# An antibody against a BlaI/MecI/CopY family regulator

The surface this antibody covers combines helices, loops and strands. The helices offer an acidic patch beside an exposed leucine and tyrosine, while basic side chains line the other side. It belongs to a BlaI/MecI/CopY family transcriptional regulator from the PVC group, perhaps one domain of that protein.

Target: MDRCEPDKLSRRERQIMDLLFENKELSALDVQERMEDAPGYSAVRTMLRLLEEKGHVTHRTSGRKYLYTPVQSRRSASRGAMRRLLNTFFDNSAEQAIASLLDISSGKLNPEEYGRLSALIEKAKRR

Starting Fv: VH: EVQLLESGGGLVQPGGSLRLSCAASGISLSSNGWMYWVRQAPGKGLEWIGSIELSDNPETYYADSAKGRFTISRDNSKNTLYLQMNSLRAEDTAVYYCARTTKRTRYHMALWGQGTLVTVSS VL: DIQMTQSPSSLSASVGDRVTITCQASESVESILFAWYQQKPGKAPKLLIYRASILQSGVPSRFSGSGSGTDFTLTISSLQPEDFATYYCQQLVYGEEVFATFGGGTKVEIK

Backbone model:
């Protein structure tokens, strides 16, 4: 049994994971090009290698470079991010989170969108 | 003003060794970036010899023609890059340039020294 | 290994001519790692164009670069006497191997 705690991602490692979720797959150079205030190329490669050792990314060879992808699917990661958001800011209350989303979207949803949202709520109630 | 100045070239016998220097002024070799050694045999084109990333954990890379014989190193206290050349051969006869990136160019050889001539001959 | 083939190997043209130099890589290369250099006799090379199409500071607007993948072009829209030089394309690889390759050069002579 592995007794190591799951590793926390550093700020730079989180930046890399966000880029990989946004872009399907990236090389180390692609990551460096997209990072704000990017570290050197060797540092980006080292972080990608460490993320792979920790099980967060995998790679394939494409020509002369590795192309990295997240191990976790975008859908699975999105669910995890949503749970953290709820826990961190909304007391694990879906009502509070939905209210906040509607407030942010005030005046930007059309009647069809409201209708689809209402239908989703009704569907959830029947389960 | 940013300048790179190579020195240490000269005449050396086959099998000999030589250390080239590339002194930088107006730019720090402790700043992030890349430096390169590029050579040009008389009447020939440009040939990449090796690279070093200017970082806290610098990595070096070499052309096949240089691997195992040439070593790139950096001395931050002297703001100088070195090329140690061992087991020299006649085909190593060339003008040797050092080059450096800038922040704007990031990867490309925006700054060049004037070159130093290495002649490998009996 | 990536081979960079420049065409032509030399050319002669008149002042005011449009000059086109091509560079073909043996496999696809990254445009952001592709550059053109100018070298005059007895001088160090000088960066002209980086990222395939961006002019280096101080380079006249008559120079332009284009291309992607395996095919790249340097164009001089109106050749000037000071453009007598040899021109080199270059690619860089940043992957598991890190290396650079220059083309064989194109010598431009003014008639």

All structures here are models, and every effect on binding is an estimate that no experiment has tested. Numbering is sequential along each chain. HC and LC mark the antibody's heavy and light chains, and unmarked residues are the target's. Each variant is built on and compared with the working design, the best so far.

## The helix carrying Asp30 and Glu33

We begin with HC Y107R + LC Y94F, which is predicted to improve binding. In CDR-H3, arginine keeps the tyrosine's contacts with Leu29 and Gln32 and replaces a hydrogen bond to Glu33 with a salt bridge, plausibly a better match for this acidic patch. LC Phe94 lies against Leu29 and Tyr41 as tyrosine did. Although HC Tyr61 loses its hydrogen bond to Arg45, the pair becomes the working design.

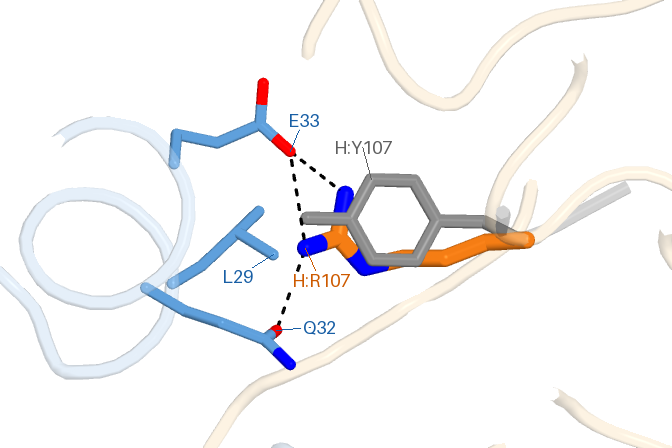
HC Y107R beside Leu29, Gln32 and Glu33, with the old side chain gray, the new one orange and target residues blue. The close-ups each come from a single predicted structure, whose polar contacts are dashed; the text counts only contacts that most of the models share.

LC E30R + LC S31D scores above that design. In CDR-L1, glutamate paired with Lys65 but sat near the like-charged Asp30. Arginine reverses the arrangement, suggesting that Asp30 is the more useful partner. LC Asp31 makes no lasting contact, and HC Tyr61 regains Arg45. Both edits carry forward.

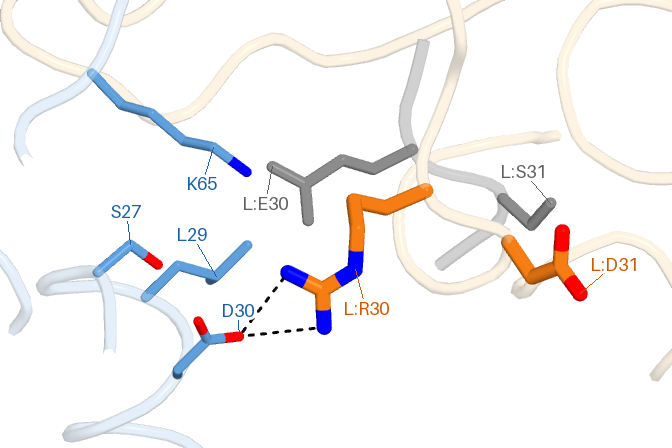
LC E30R + LC S31D with Ser27, Leu29, Asp30 and Lys65.

## CDR-L3 between Tyr41, Arg45 and Arg64

HC R107Y + LC I54E + LC L92M + LC E96D is predicted to impair binding severely. Tyrosine gives up the Glu33 salt bridge and the Gln32 hydrogen bond, while LC Asp96 loses the glutamate's salt bridge and backbone hydrogen bond to Arg45. LC positions 54 and 92 stay off the target. We keep the working design.

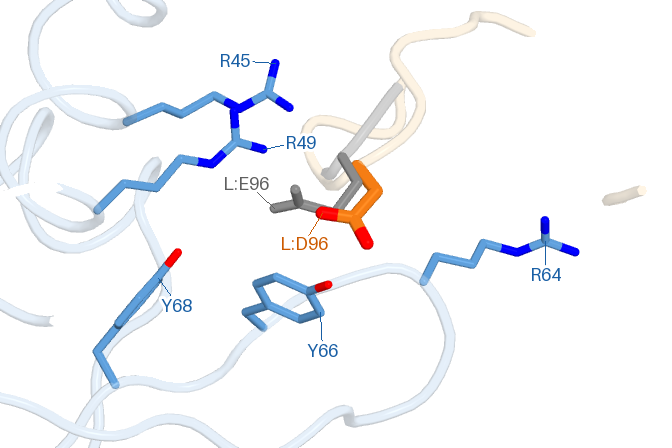
LC E96D with Arg45, Arg49, Arg64, Tyr66 and Tyr68.

LC F94Y + LC E96D scores far below the working design. Aspartate keeps its backbone bonds but loses the Arg45 salt bridge and the packing against Tyr66, probably because it is a carbon shorter. LC Tyr94 also drops the backbone hydrogen bond to Tyr41.

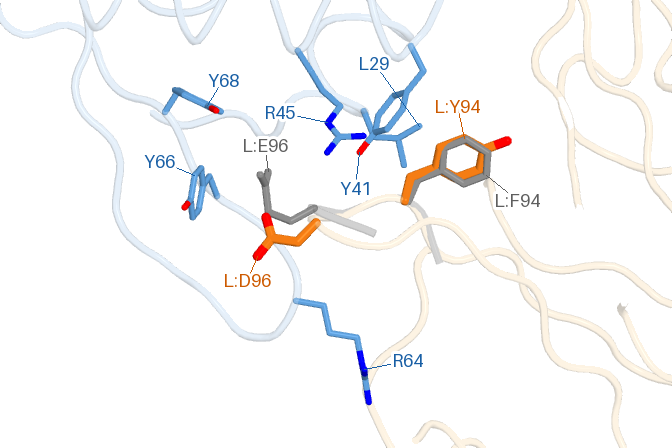
LC F94Y + LC E96D among Leu29, Tyr41, Arg45, Arg64 and Tyr66.

With LC G95D + LC E96D, the complex is predicted to be strongly destabilized. LC Asp95 adds contact with Arg64 and Lys65, but LC Asp96 again misses the Arg45 salt bridge and Tyr66. That recurring loss suggests reach matters as well as charge, though E96D never appears alone.

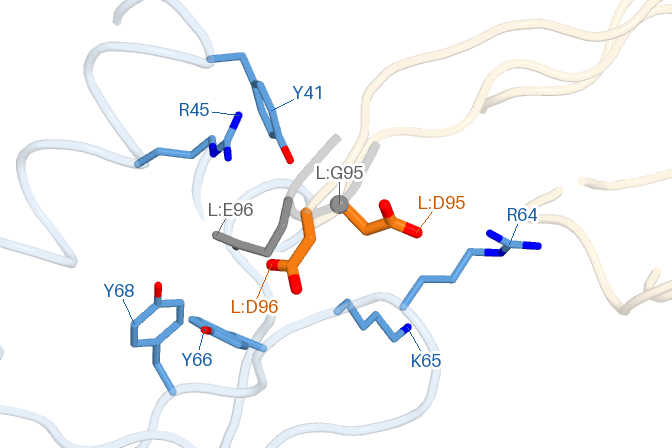
LC G95D + LC E96D near Tyr41, Arg45, Arg64, Lys65 and Tyr66.

## Around Glu33 and Tyr41

LC R30K + LC R51V + LC F94Y + LC V98L is predicted to be deleterious. Lysine still pairs with Asp30, and leucine rests on Tyr41 as valine did. However, LC Val51 in CDR-L2 forfeits a salt bridge to Glu33, LC Tyr94 lacks the backbone bond to Tyr41, and HC Arg107 leaves Leu29. Any of these losses could contribute.

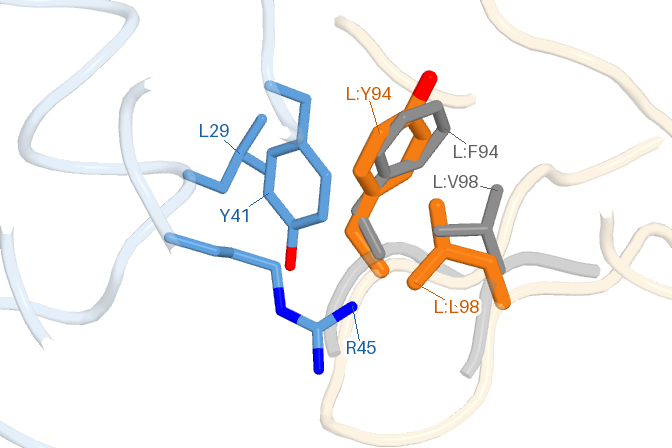
LC F94Y + LC V98L with Leu29, Tyr41 and Arg45.

HC R106K + LC F99V is predicted to be neutral. Lysine preserves the salt bridge to Glu33, while valine gives up phenylalanine's contact with Arg64, which may therefore be dispensable. The working design stands.

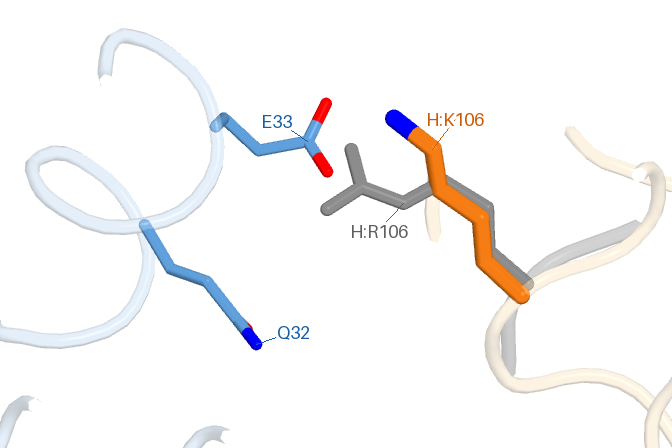
HC R106K beside Gln32 and Glu33.

For HC R106L + LC R51G, the prediction is highly damaging. Both arginines paired with Glu33, and neither uncharged replacement engages the target. Set against the lysine we just saw, this suggests that positive charge around Glu33 matters.

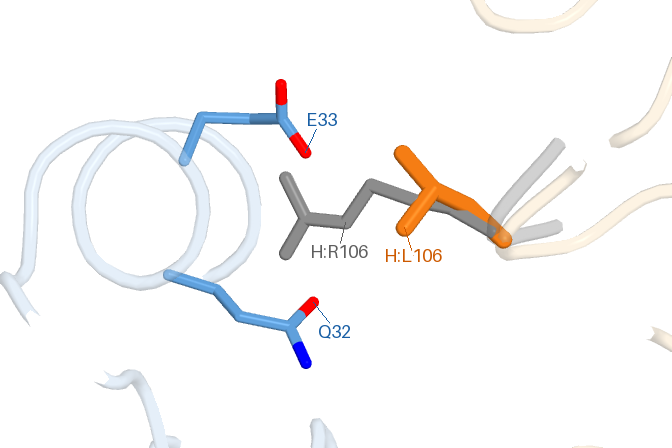
HC R106L beside Gln32 and Glu33.

LC G95A + LC V98T scores below the working design. Alanine retains the backbone bond to Tyr41 and adds contact with Arg64 and Lys65, but the more polar threonine only grazes Tyr41, where valine packed. Weaker packing could be responsible, as could crowding where glycine had no side chain.

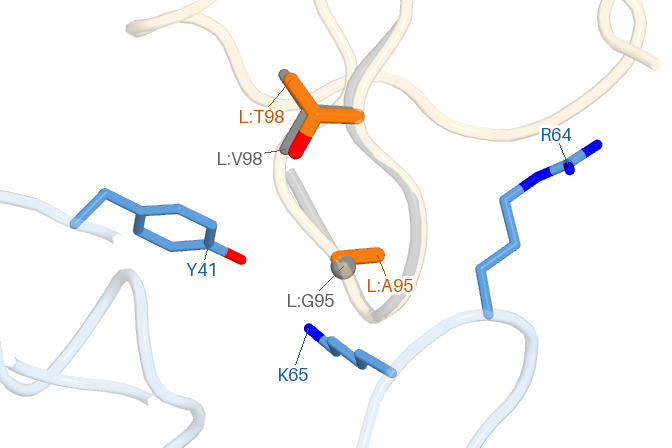
LC G95A + LC V98T with Tyr41, Arg64 and Lys65.

## The Leu29 and Tyr41 patch

LC I32L + LC L33E + LC F94M + LC G95R is predicted to be strongly deleterious. The model cannot place this antibody reliably, so we can reason only from the old contacts. LC Ile32, LC Leu33 and LC Phe94 all covered Leu29. Glutamate would bring charge to that hydrophobic spot, and arginine could repel Arg64 and Lys65.

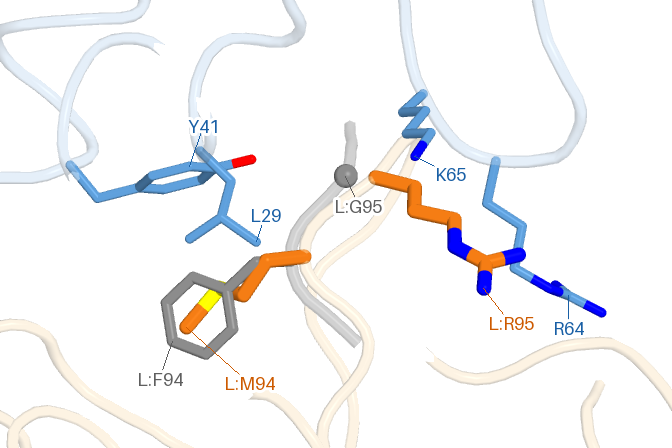
LC F94M + LC G95R overlaid on the working design's pose, with Leu29, Tyr41, Arg64 and Lys65.

HC E53R + LC R30Y + LC F94K + LC G95I scores far below the working design, and its placement is also uncertain. HC Glu53 in CDR-H2 accepted hydrogen bonds from Ser42 and the Tyr41 backbone, a role arginine is unlikely to fill. Tyrosine cannot form the Asp30 salt bridge, lysine puts charge beside Leu29, and isoleucine adds bulk.

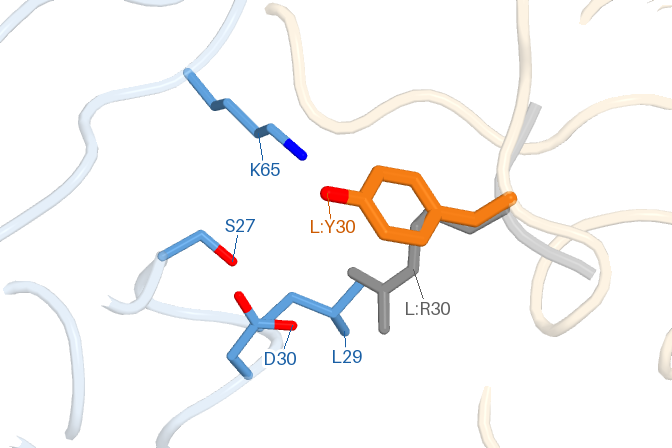
LC R30Y overlaid on the working design's pose, with Ser27, Leu29, Asp30 and Lys65.

LC E27S + LC F94W is predicted to impair binding. Serine gives up the salt bridge to Arg64. Tryptophan still covers Leu29 and Tyr41 but loses the backbone hydrogen bond, perhaps because the larger ring shifts the loop.

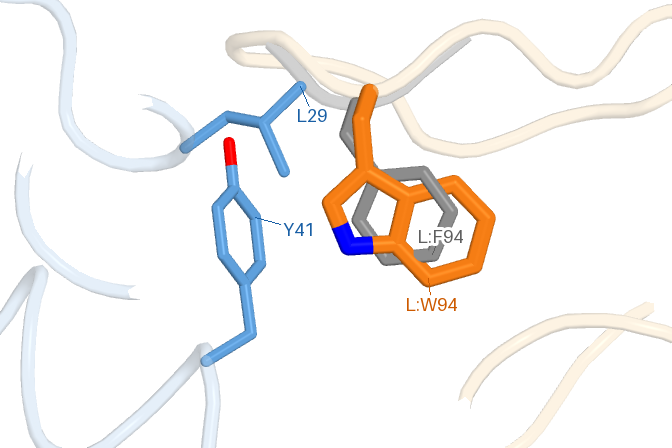
LC F94W with Leu29 and Tyr41.

LC E27D + LC F94L is predicted to destabilize the complex. The shorter acid no longer pairs with Arg64, and leucine holds Tyr41 but not Leu29. Elsewhere, HC Arg107 leaves Leu29, LC Val98 leaves Tyr41 and HC Tyr61 loses Arg45. Phenylalanine seems better sized to span this patch.

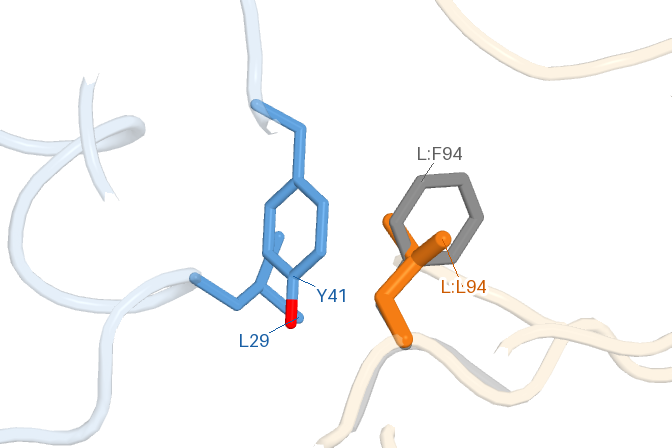
LC F94L with Leu29 and Tyr41.

## From Glu33 across to Arg64

HC R106E + LC I32Y + LC F94Y + LC F99V is predicted to be very damaging, and no dependable pose emerges. Glutamate would face the like-charged Glu33, and tyrosine may crowd the space LC Ile32 filled against Leu29 and Glu33. We cannot separate these effects from the CDR-L3 edits.

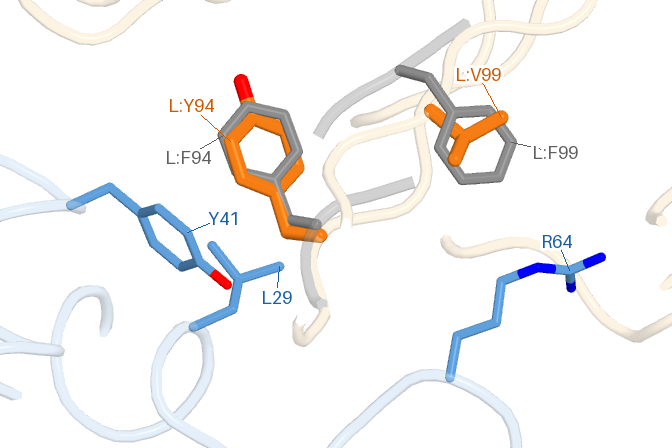
LC F94Y + LC F99V with Leu29, Tyr41 and Arg64.

HC R106K + LC R30K + LC R51K + LC F99L is predicted to be beneficial. HC Lys106 keeps Glu33, and LC Lys30 keeps Asp30 without sitting close to Lys65, which may ease repulsion. Yet LC Lys51 has no stable partner, LC Leu99 only brushes Arg64, and LC Glu27 loses its Arg64 salt bridge, so the contacts do not fully explain the gain. This becomes the working design.

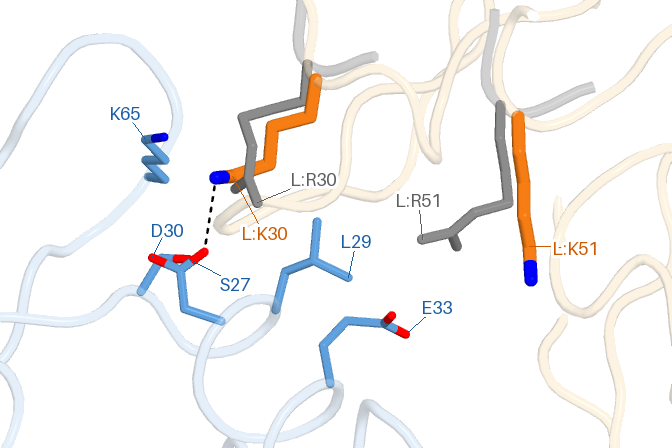
LC R30K + LC R51K with Ser27, Leu29, Asp30, Glu33 and Lys65.

HC E53N + LC F94Y + LC G95D + LC E96D scores far below this new working design, with no trustworthy pose. Asparagine removes the charge facing Ser42, and the CDR-L3 edits, seen in earlier low-scoring variants, plausibly disturb the hold on Tyr41 and Arg45.

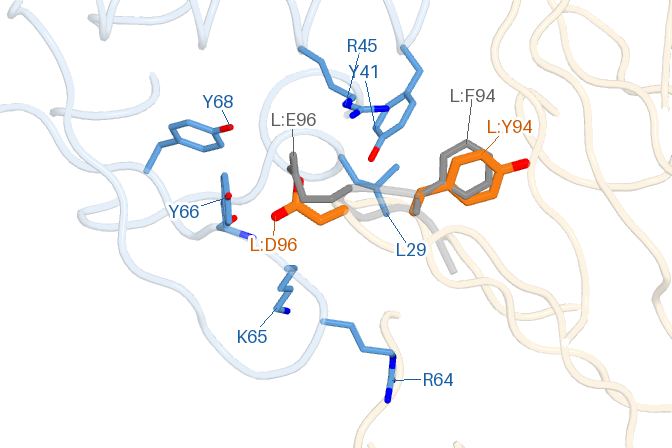
LC F94Y + LC E96D among Leu29, Tyr41, Arg45, Arg64 and Tyr66.

## What this surface wants

The best design carries HC R106K + HC Y107R + LC E30K + LC S31D + LC R51K + LC Y94F + LC F99L. It scores far above the start, with a confidently modeled interface.

Final Fv: VH: EVQLLESGGGLVQPGGSLRLSCAASGISLSSNGWMYWVRQAPGKGLEWIGSIELSDNPETYYADSAKGRFTISRDNSKNTLYLQMNSLRAEDTAVYYCARTTKRTKRHMALWGQGTLVTVSS VL: DIQMTQSPSSLSASVGDRVTITCQASESVKDILFAWYQQKPGKAPKLLIYKASILQSGVPSRFSGSGSGTDFTLTISSLQPEDFATYYCQQLVFGEEVLATFGGGTKVEIK

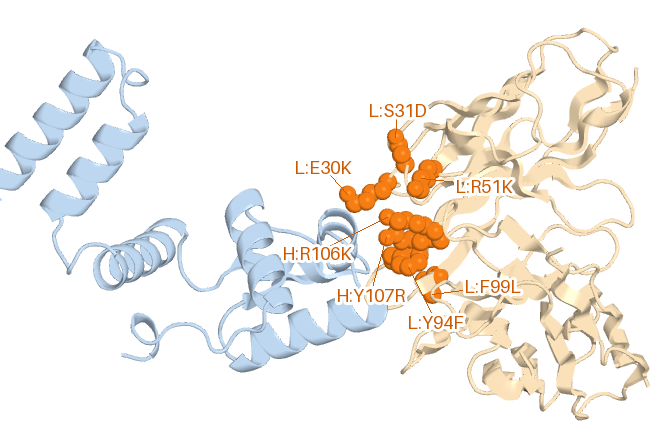
The final complex, with the target pale blue, the binder pale orange and side chains that differ from the start as orange spheres.

The predictions favor positive charge facing the acidic helix: lysine or arginine at HC 106 and arginine at HC 107 for Glu33, and a basic residue at LC 30 for Asp30. LC 51 also stays basic in the leading designs, even without a steady salt bridge. They favor hydrophobic cover over Leu29 and Tyr41, supplied by LC Ile32, LC Leu33, LC Phe94, LC Val98 and HC Trp34. They also favor keeping glycine at LC 95, and glutamates at LC 96 for Arg45 and HC 53 for Ser42. LC 99 appears more forgiving.

The predictions argue against shortening LC Glu96, enlarging LC Gly95, putting charge on the hydrophobic patch, or stripping positive charge from around Glu33. Since every variant combines edits, these preferences are inferred from patterns across the series.